Mutating a minibinder against a bacterial DUF3168 protein

The target was a bacterial DUF3168 domain-containing protein.

Target sequence: MIEKGLLTLLKTTLTPTASSIYAQLLPQDSTFPAITFSKVSGPREYCHAGQMYAEPRMQIDCWAKGYLEAKTLAENVRVALSGYTGTFDSKKVMACFLVNETDIYDPDTQLHRVILDFRFAIEE

Starting binder sequence: QRHYEYPRTAAGMRRVVDEVRREAAENPDDRVLQNKFFAARQLLAKYERTGSPIYLKVFDRVLN

Modelled complex:
């Protein structure tokens, strides 16, 4: 699962900057700043020269009580992931690039959320 | 939201990269456009080096 490799990379590179990193949902009583990530769409799979490839789209949310704090966390995620190549759970990451960034503030929770949209190329 | 039409060749991709470079230079505070230029340049280089069609597909997805 590429989600497992992504979690490992984020924990390895961002733990001093983020208090917590979660798949999909913020737990109740989360500490901030925090990162959540999810697969936004099913991977588009295809074959070339007998090899299977996928291009999944991943959303990474950077949550913080301060706006600049959330933006700083998002920049650290971008630096760690944009242009990344390597291995996610035995699958080769051939490309990973940030394709969109959106800032949201939720007044009910008083949290800033920076939503990063990454496109991957994965050799299956 | 900009849409780029180009021949699906390295030369076509290179012309798009040059166009995105100019647009990014004209808009230094546009983070989305800066990221598009960064990605397009690297994906072109990967495509030129390998010929793998995955890089062309991701190039198109990043830009469009």
């Amino acid at each position: 699962m590429i989600e497992k490799g992504l979690l490992t990379l984020l924990k390895t590179t961002l733990t001093p900057t983020a208090s917590s990193i979660y798949a999909q949902l913020l737990p109740q009583d989360s500490t901030f700043p925090a990162i959540t990530f999810s697969k936004v769409s099913g991977p588009r799979e295809y074959c070339h020269a007998g090899q299977m490839y996928a291009e999944p789209r991943m959303q990474i949310d950077c949550w913080a009580k301060g706006y600049l704090e959330a933006k700083t966390l998002a920049e650290n995620v971008r630096v760690a992931l944009s242009g990344y190549t390597g291995t996610f759970d035995s699958k080769k990451v051939m490309a990973c690039f940030l394709v969109n960034e959106t800032d949201i503030y939720d007044p009910d929770t008083q949290l800033h959320r920076v939503i990063l949209d990454f496109r991957f190329a994965i050799e299956e | 939201q900009r849409h780029y039409e180009y021949p699906r060749t390295a030369a076509g991709m290179r012309r798009v990269v040059d166009e995105v470079r100019r647009e990014a230079a004209e808009n230094p505070d546009d983070r989305v456009l800066q990221n598009k230029f960064f990605a397009a340049r690297q994906l072109l280089a990967k495509y030129e080096r390998t010929g793998s069609p995955i890089y062309l597909k991701v190039f198109d997805r990043v830009l469009n």

All structures and binding outcomes described here were computed predictions, not measured results.

The first step changed binder Pro53 to Lys and Lys57 to Glu, both in helix 3. The proline had rested against target His48, and the lysine against target Tyr46. The variant scored below the starting design, which remained the baseline. It could not be placed reliably on the target, so no contacts explained the loss.

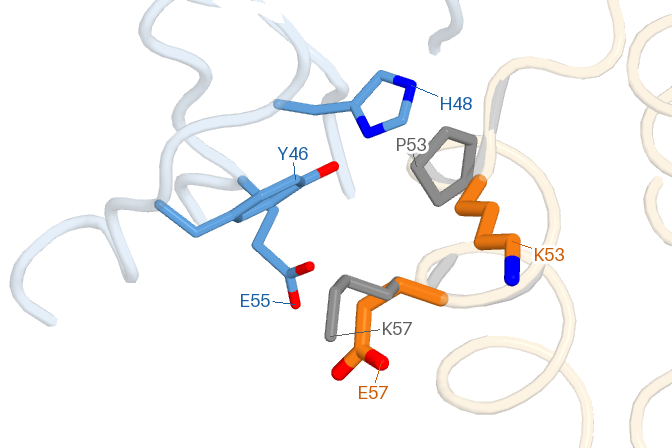
Pro53 to Lys and Lys57 to Glu, overlaid on the earlier pose, with old side chains gray, new ones orange, and target Tyr46, His48 and Glu55 blue. The close-ups each come from a single predicted structure, whose polar contacts are dashed; the description keeps to bonds found in a majority of the models.

Lys57 to Glu was next paired with Val62 to Tyr, replacing helix 3 residues that touched target Tyr46 and Val99, respectively. The calculation strongly disfavored the pair. No dependable pose emerged, leaving the roles of reversed charge and added bulk unresolved.

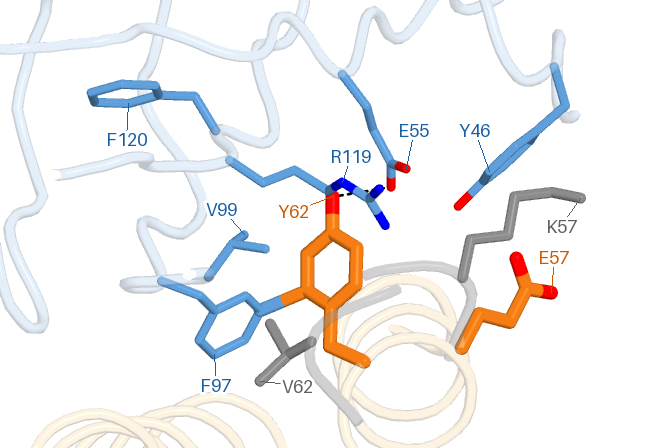
Lys57 to Glu and Val62 to Tyr, with target Tyr46, Glu55, Phe97 and Val99.

Step three changed Pro53 to His and Lys57 to Tyr, again at the binder's contacts with target His48 and Tyr46. These mutations were predicted to impair binding severely. The pose was uncertain, but since proline often suits the start of a helix, losing it may have contributed both here and in the first step.

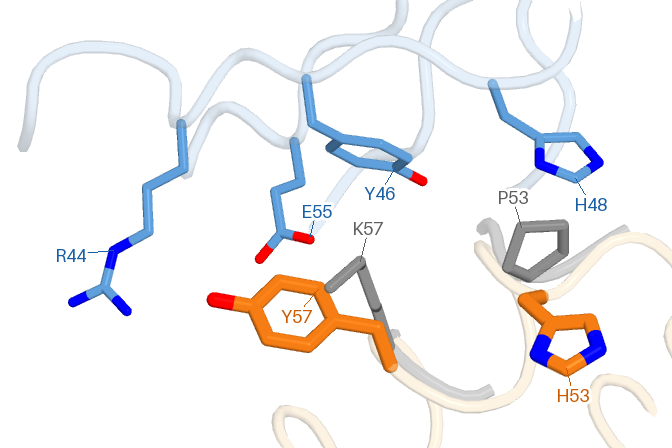
Pro53 to His and Lys57 to Tyr, overlaid on the earlier pose, with target Tyr46 and His48.

Ile54 to Lys came with Arg61 to Ala, both in helix 3. The isoleucine had packed against target Tyr46, Tyr53, Met94 and Ala121, while the arginine formed a salt bridge with target Glu55. This variant scored far below the baseline and had no trustworthy pose. Putting a charge among nonpolar groups and deleting an ion pair were both plausible costs.

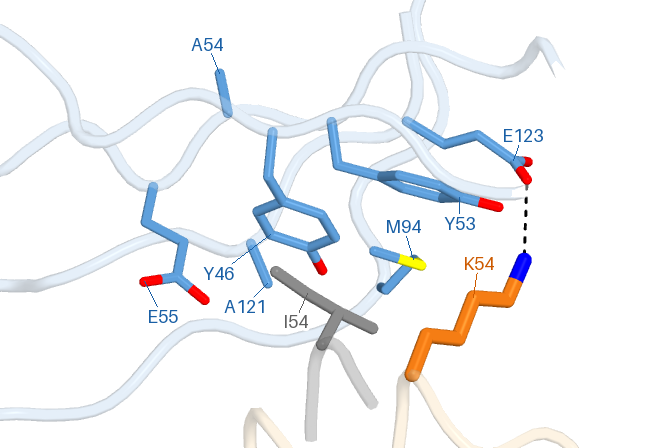
Ile54 to Lys, with target Tyr46, Tyr53, Met94 and Ala121.

The fifth step changed Asn35 to Asp in helix 2 and Val58 to Ile in helix 3, where the old residues touched target Leu98 and Ala121, respectively. The pair was predicted to improve binding greatly and became the baseline. In a shifted pose, Asp35 formed a salt bridge with target Arg78 and hydrogen bonds to target Ser82 and the Leu98 backbone. Ile58 reached target Tyr53 and Met94 as well as Ala121. Binder Val32 gained contact with target Leu98 and Val99, while binder Phe38, Gln42 and Leu43 left target Phe97. Polar anchoring and fuller packing could both have helped, but neither was tested alone.

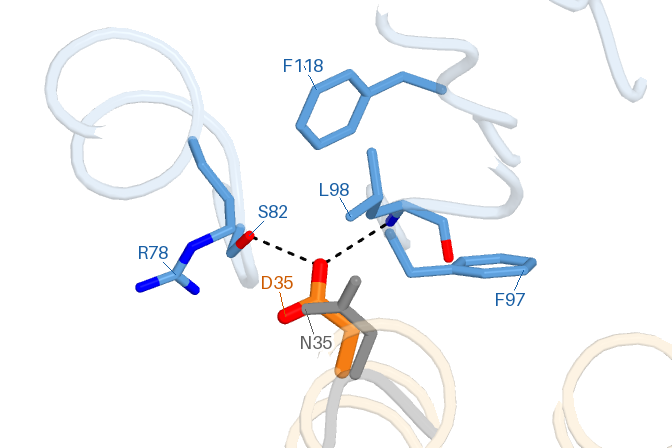
Asn35 to Asp, with the old binder overlaid on the new pose, beside target Arg78, Ser82 and Leu98.

Next came Tyr6 to Ile, in a loop with no lasting target contact, and Leu43 to Val, where helix 2 grazed target Met94 and Ala95. The result was inferior by the score. The contacts were essentially unchanged and did not explain why, although valine is generally less comfortable in a helix than leucine.

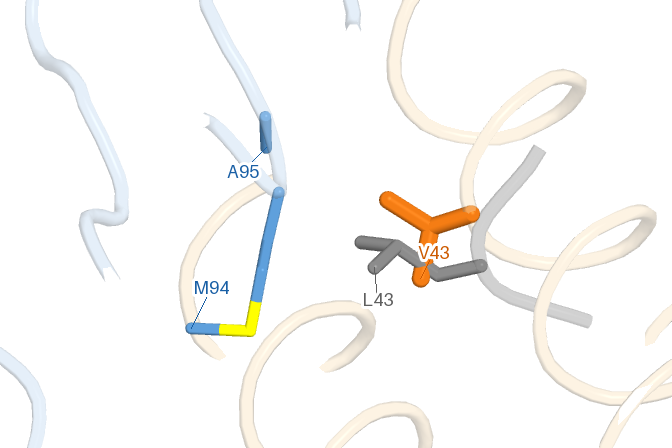
Leu43 to Val, with target Met94 and Ala95.

Step seven changed Gln42 to Trp and Leu43 to Phe in helix 2. The glutamine had hydrogen-bonded to the backbone of target Gly83, and the leucine lay at the edge of target Met94 and Ala95. Together the mutations were predicted to destabilize the complex greatly. No reliable pose was found; perhaps two adjacent aromatic rings needed more room than this surface offered.

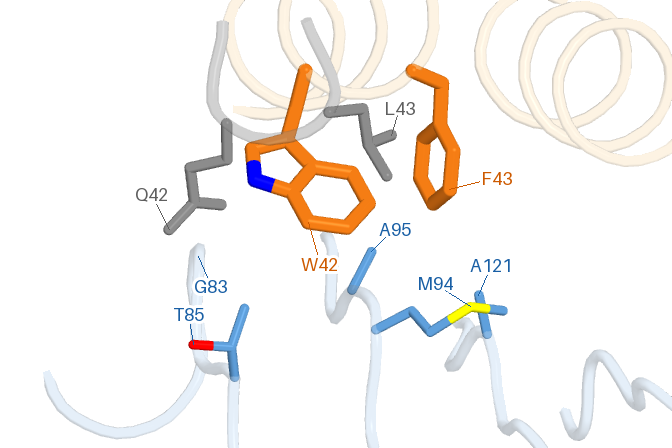
Gln42 to Trp and Leu43 to Phe, with target Gly83, Thr85, Met94 and Ala95.

In helix 3, Arg61 to Val and Val62 to Ile replaced the salt-bridge partner of target Glu55 and a residue now resting on target Phe97. The variant scored far below the baseline. Val61 still touched Glu55 and Ile62 still touched Phe97, but valine cannot pair with a charge, making the lost salt bridge a likely contributor.

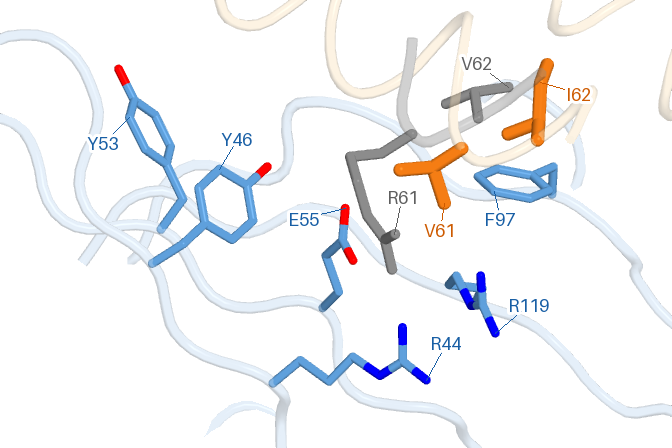
Arg61 to Val and Val62 to Ile, with target Glu55, Phe97 and Arg119.

The ninth step changed Phe38 to Lys and Gln42 to Met in helix 2. The phenylalanine had covered target Ser82 and Gly83, and the glutamine had bonded to the Gly83 backbone. The calculation favored the pair, and both were carried forward. Lys38 kept the packing and added a hydrogen bond to the Ser82 backbone, while Met42 touched Gly83 without the old bond. Lysine may have suited this target loop because it offers both a carbon chain for packing and a donor for a backbone carbonyl.

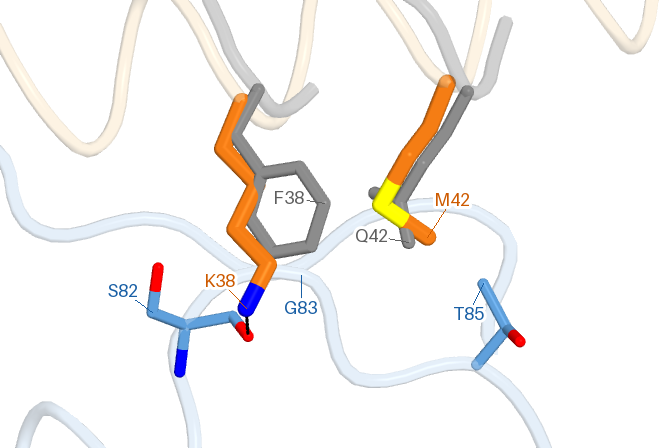
Phe38 to Lys and Gln42 to Met, with target Ser82, Gly83 and Thr85.

Tyr55 to Thr and Ile58 to Leu followed in helix 3. The tyrosine had hydrogen-bonded to target Lys92 and leaned on Met94, while the isoleucine met target Tyr53, Met94 and Ala121. Binding was predicted to be greatly impaired. Thr55 held no steady contact, and Leu58 lost target Tyr53. Threonine was probably too short, and leucine, though the same size as isoleucine, branches at a different carbon.

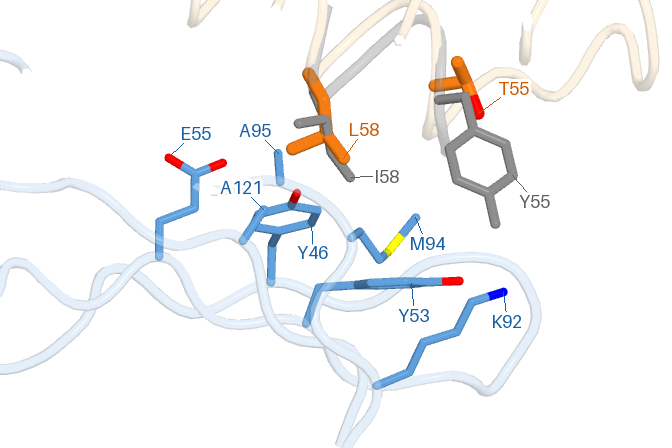
Tyr55 to Thr and Ile58 to Leu, with target Tyr53, Lys92, Met94 and Ala121.

Step eleven changed Ile54 to Thr and Lys57 to Asn. In this baseline, the isoleucine touched target Gln51, Tyr53 and Met94, and the lysine lay along target Tyr46 and Tyr53. The variant was inferior by the score. Thr54 gained a hydrogen bond to Gln51 but lost Met94, and Asn57 only brushed the target. The new bond apparently did not repay the lost packing.

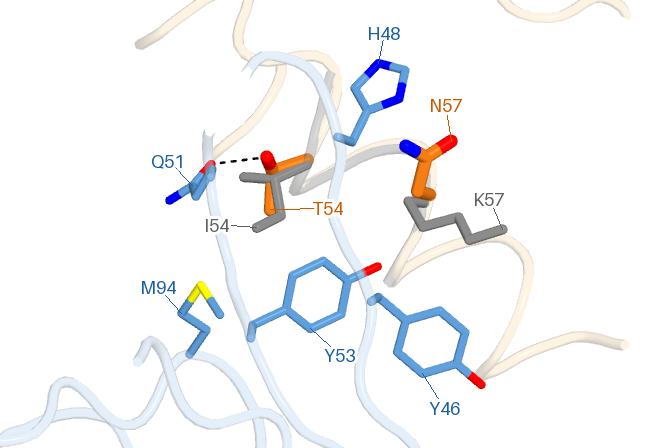
Ile54 to Thr and Lys57 to Asn, with target Tyr46, Gln51, Tyr53 and Met94.

Binder Pro53 to Ser was then combined with Ile54 to Asn. The proline had contacted target His48, and the isoleucine target Gln51, Tyr53 and Met94. The calculation heavily disfavored this combination. Ser53 and Asn54 made hydrogen bonds to target His48 and Gln51, respectively, but position 54 again lost Met94. Polar groups give up bonds to water on binding, which may be why these new bonds were poor substitutes for hydrophobic contact.

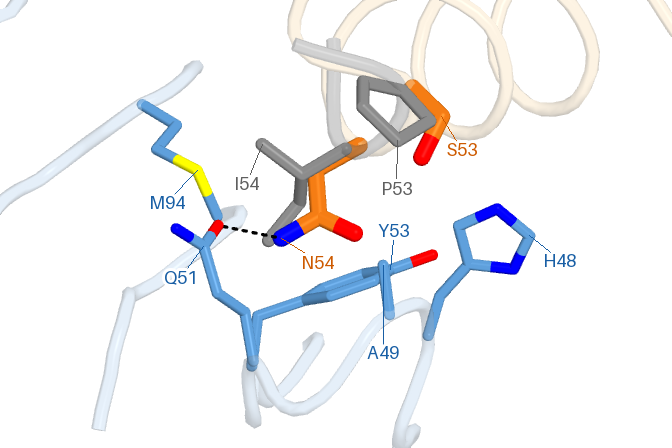
Pro53 to Ser and Ile54 to Asn, with target His48, Gln51, Tyr53 and Met94.

The thirteenth step paired Asp35 to Trp with Ile58 to Leu. The aspartate had bonded to target Arg78, Ser82 and Leu98, and the isoleucine sat against target Tyr53, Met94 and Ala121. The design scored far below the baseline, with no credible pose. Tryptophan probably could not fit the compact polar site, though Leu58 had also appeared in an earlier losing pair.

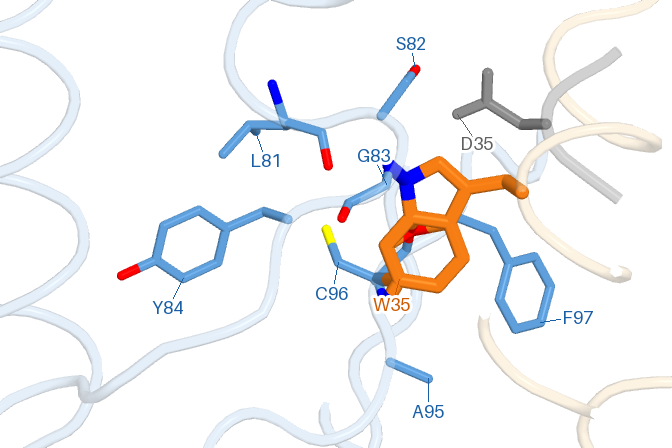
Asp35 to Trp, with target Ser82, Gly83 and Phe97.

Arg31 to Tyr and Asp35 to Tyr replaced two charged residues of helix 2, which had formed salt bridges with target Glu75 and Arg78, respectively. The mutations were predicted to destabilize the complex severely. The binder's placement was unresolved, but the result fitted the idea that position 35 had little room for a ring.

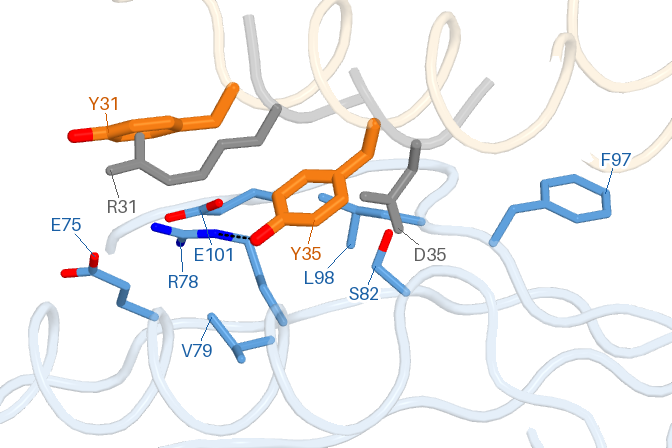
Arg31 to Tyr and Asp35 to Tyr, with target Glu75, Arg78, Ser82 and Leu98.

Step fifteen changed Met42 to Thr and Tyr55 to Gln. The methionine had touched target Gly83, and the tyrosine target Lys92 and Met94. This variant was far inferior by the score. Thr42 merely skimmed target Thr85, and Gln55 scarcely reached Met94, with no bond to Lys92. As in step ten, losing the reach and flat surface of the tyrosine may have been costly.

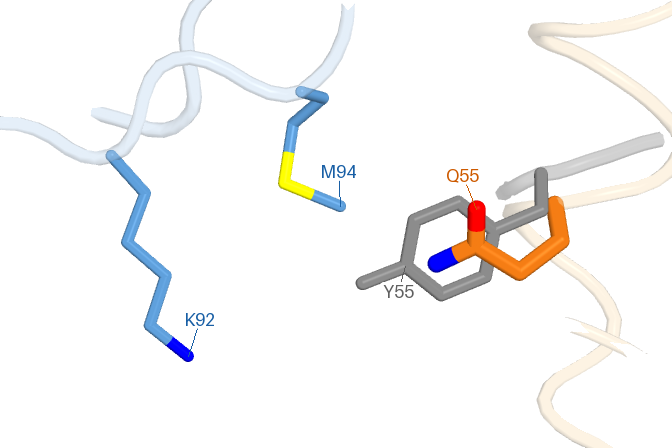
Tyr55 to Gln, with target Lys92 and Met94.

Val32 to Asn in helix 2 was tried with Ile54 to Leu. The valine had packed against target Leu98 and Val99, and the isoleucine against target Gln51, Tyr53 and Met94. The pair was predicted to impair binding sharply and gave no convincing pose. An amide may have suited the nonpolar patch poorly, or position 54 may have needed the particular shape of isoleucine.

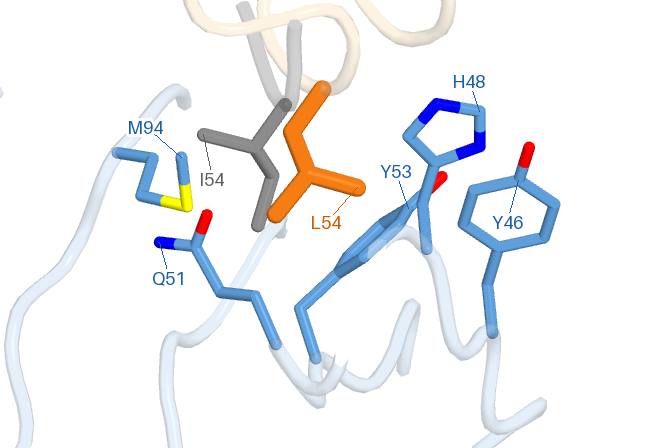
Ile54 to Leu, with target Gln51, Tyr53 and Met94.

The next step changed Val32 to Leu and Arg61 to Ile. The valine had touched target Leu98 and Val99, while the arginine bonded to target Tyr46 and Glu55, close to the like charge of target Arg119. The calculation strongly disfavored the variant. The pose shifted, with Leu32 keeping only Leu98, Ile61 resting on Arg119, and binder Asp35 losing its bond to target Ser82. Every removal of Arg61 had accompanied a large loss, suggesting that its salt bridge outweighed the nearby repulsion.

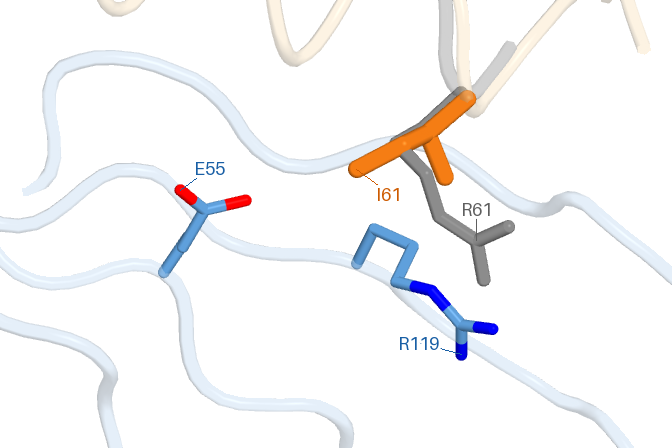
Arg61 to Ile, with the old binder overlaid on the new pose, beside target Glu55 and Arg119.

Step eighteen changed Asp35 to Ser and Ser52 to Asp. The aspartate had held its salt bridge to target Arg78 and hydrogen bonds to target Ser82 and the Leu98 backbone, while Ser52, in a binder loop, grazed target Gln51. The variant scored above the baseline and replaced it. Ser35 kept the hydrogen bonds without the salt bridge, and Asp52 made no stable target contact. Binder Lys36, Leu43 and Lys46 gained packing on target Phe97, Ala95 and Thr85, respectively, while binder Arg31 and Lys38 lost their bonds to target Glu75 and Ser82. Small size and hydrogen bonding may therefore have mattered more than charge at position 35, although Asp52 could have helped by stabilizing the start of helix 3.

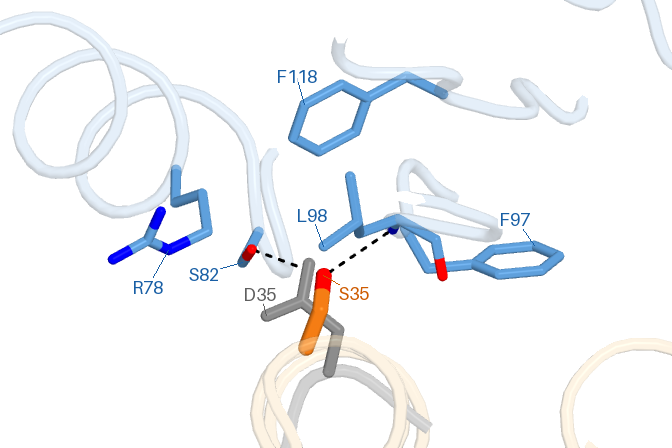
Asp35 to Ser, with target Arg78, Ser82, Phe97 and Leu98.

This design was the best overall, scoring far above the start with a confidently predicted interface. Its net mutations were Asn35 to Ser, Phe38 to Lys, Gln42 to Met, Ser52 to Asp and Val58 to Ile.

Final binder sequence: QRHYEYPRTAAGMRRVVDEVRREAAENPDDRVLQSKFKAARMLLAKYERTGDPIYLKIFDRVLN

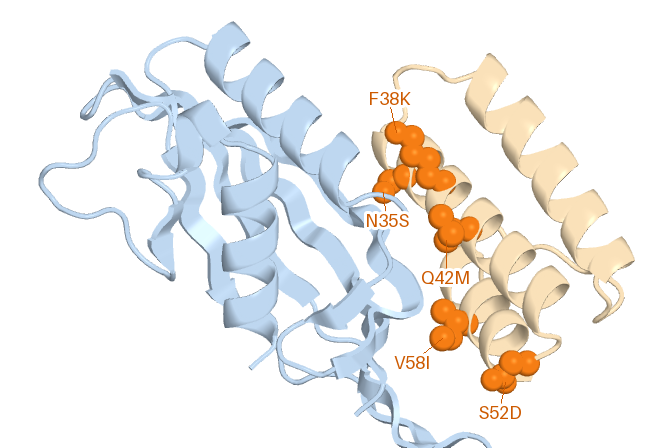
The final complex, with the target pale blue, the binder pale orange, and side chains that differ from the start as orange spheres.

Because mutations always came in pairs, the preferences of single positions remained inferences. On binder helix 2, the predictions favored a small hydrogen-bonding residue, Ser or Asp, at position 35, facing target Ser82 and the Leu98 backbone. Around it they favored Val32 against target Leu98 and Val99, and the flexible Lys38 and Met42 along the target loop from Ser82 to Thr85.

On helix 3, they favored isoleucine at positions 54 and 58 for the hydrophobic patch around target Met94, Tyr55 to reach target Lys92, the long Lys57 beside target Tyr46, and Arg61 to pair with target Glu55. They disfavored designs that put aromatic rings at position 35 or at 42 and 43, replaced Pro53, shortened Tyr55, removed the charge of Arg61, swapped either isoleucine for leucine, or traded the packing of Ile54 for a hydrogen bond.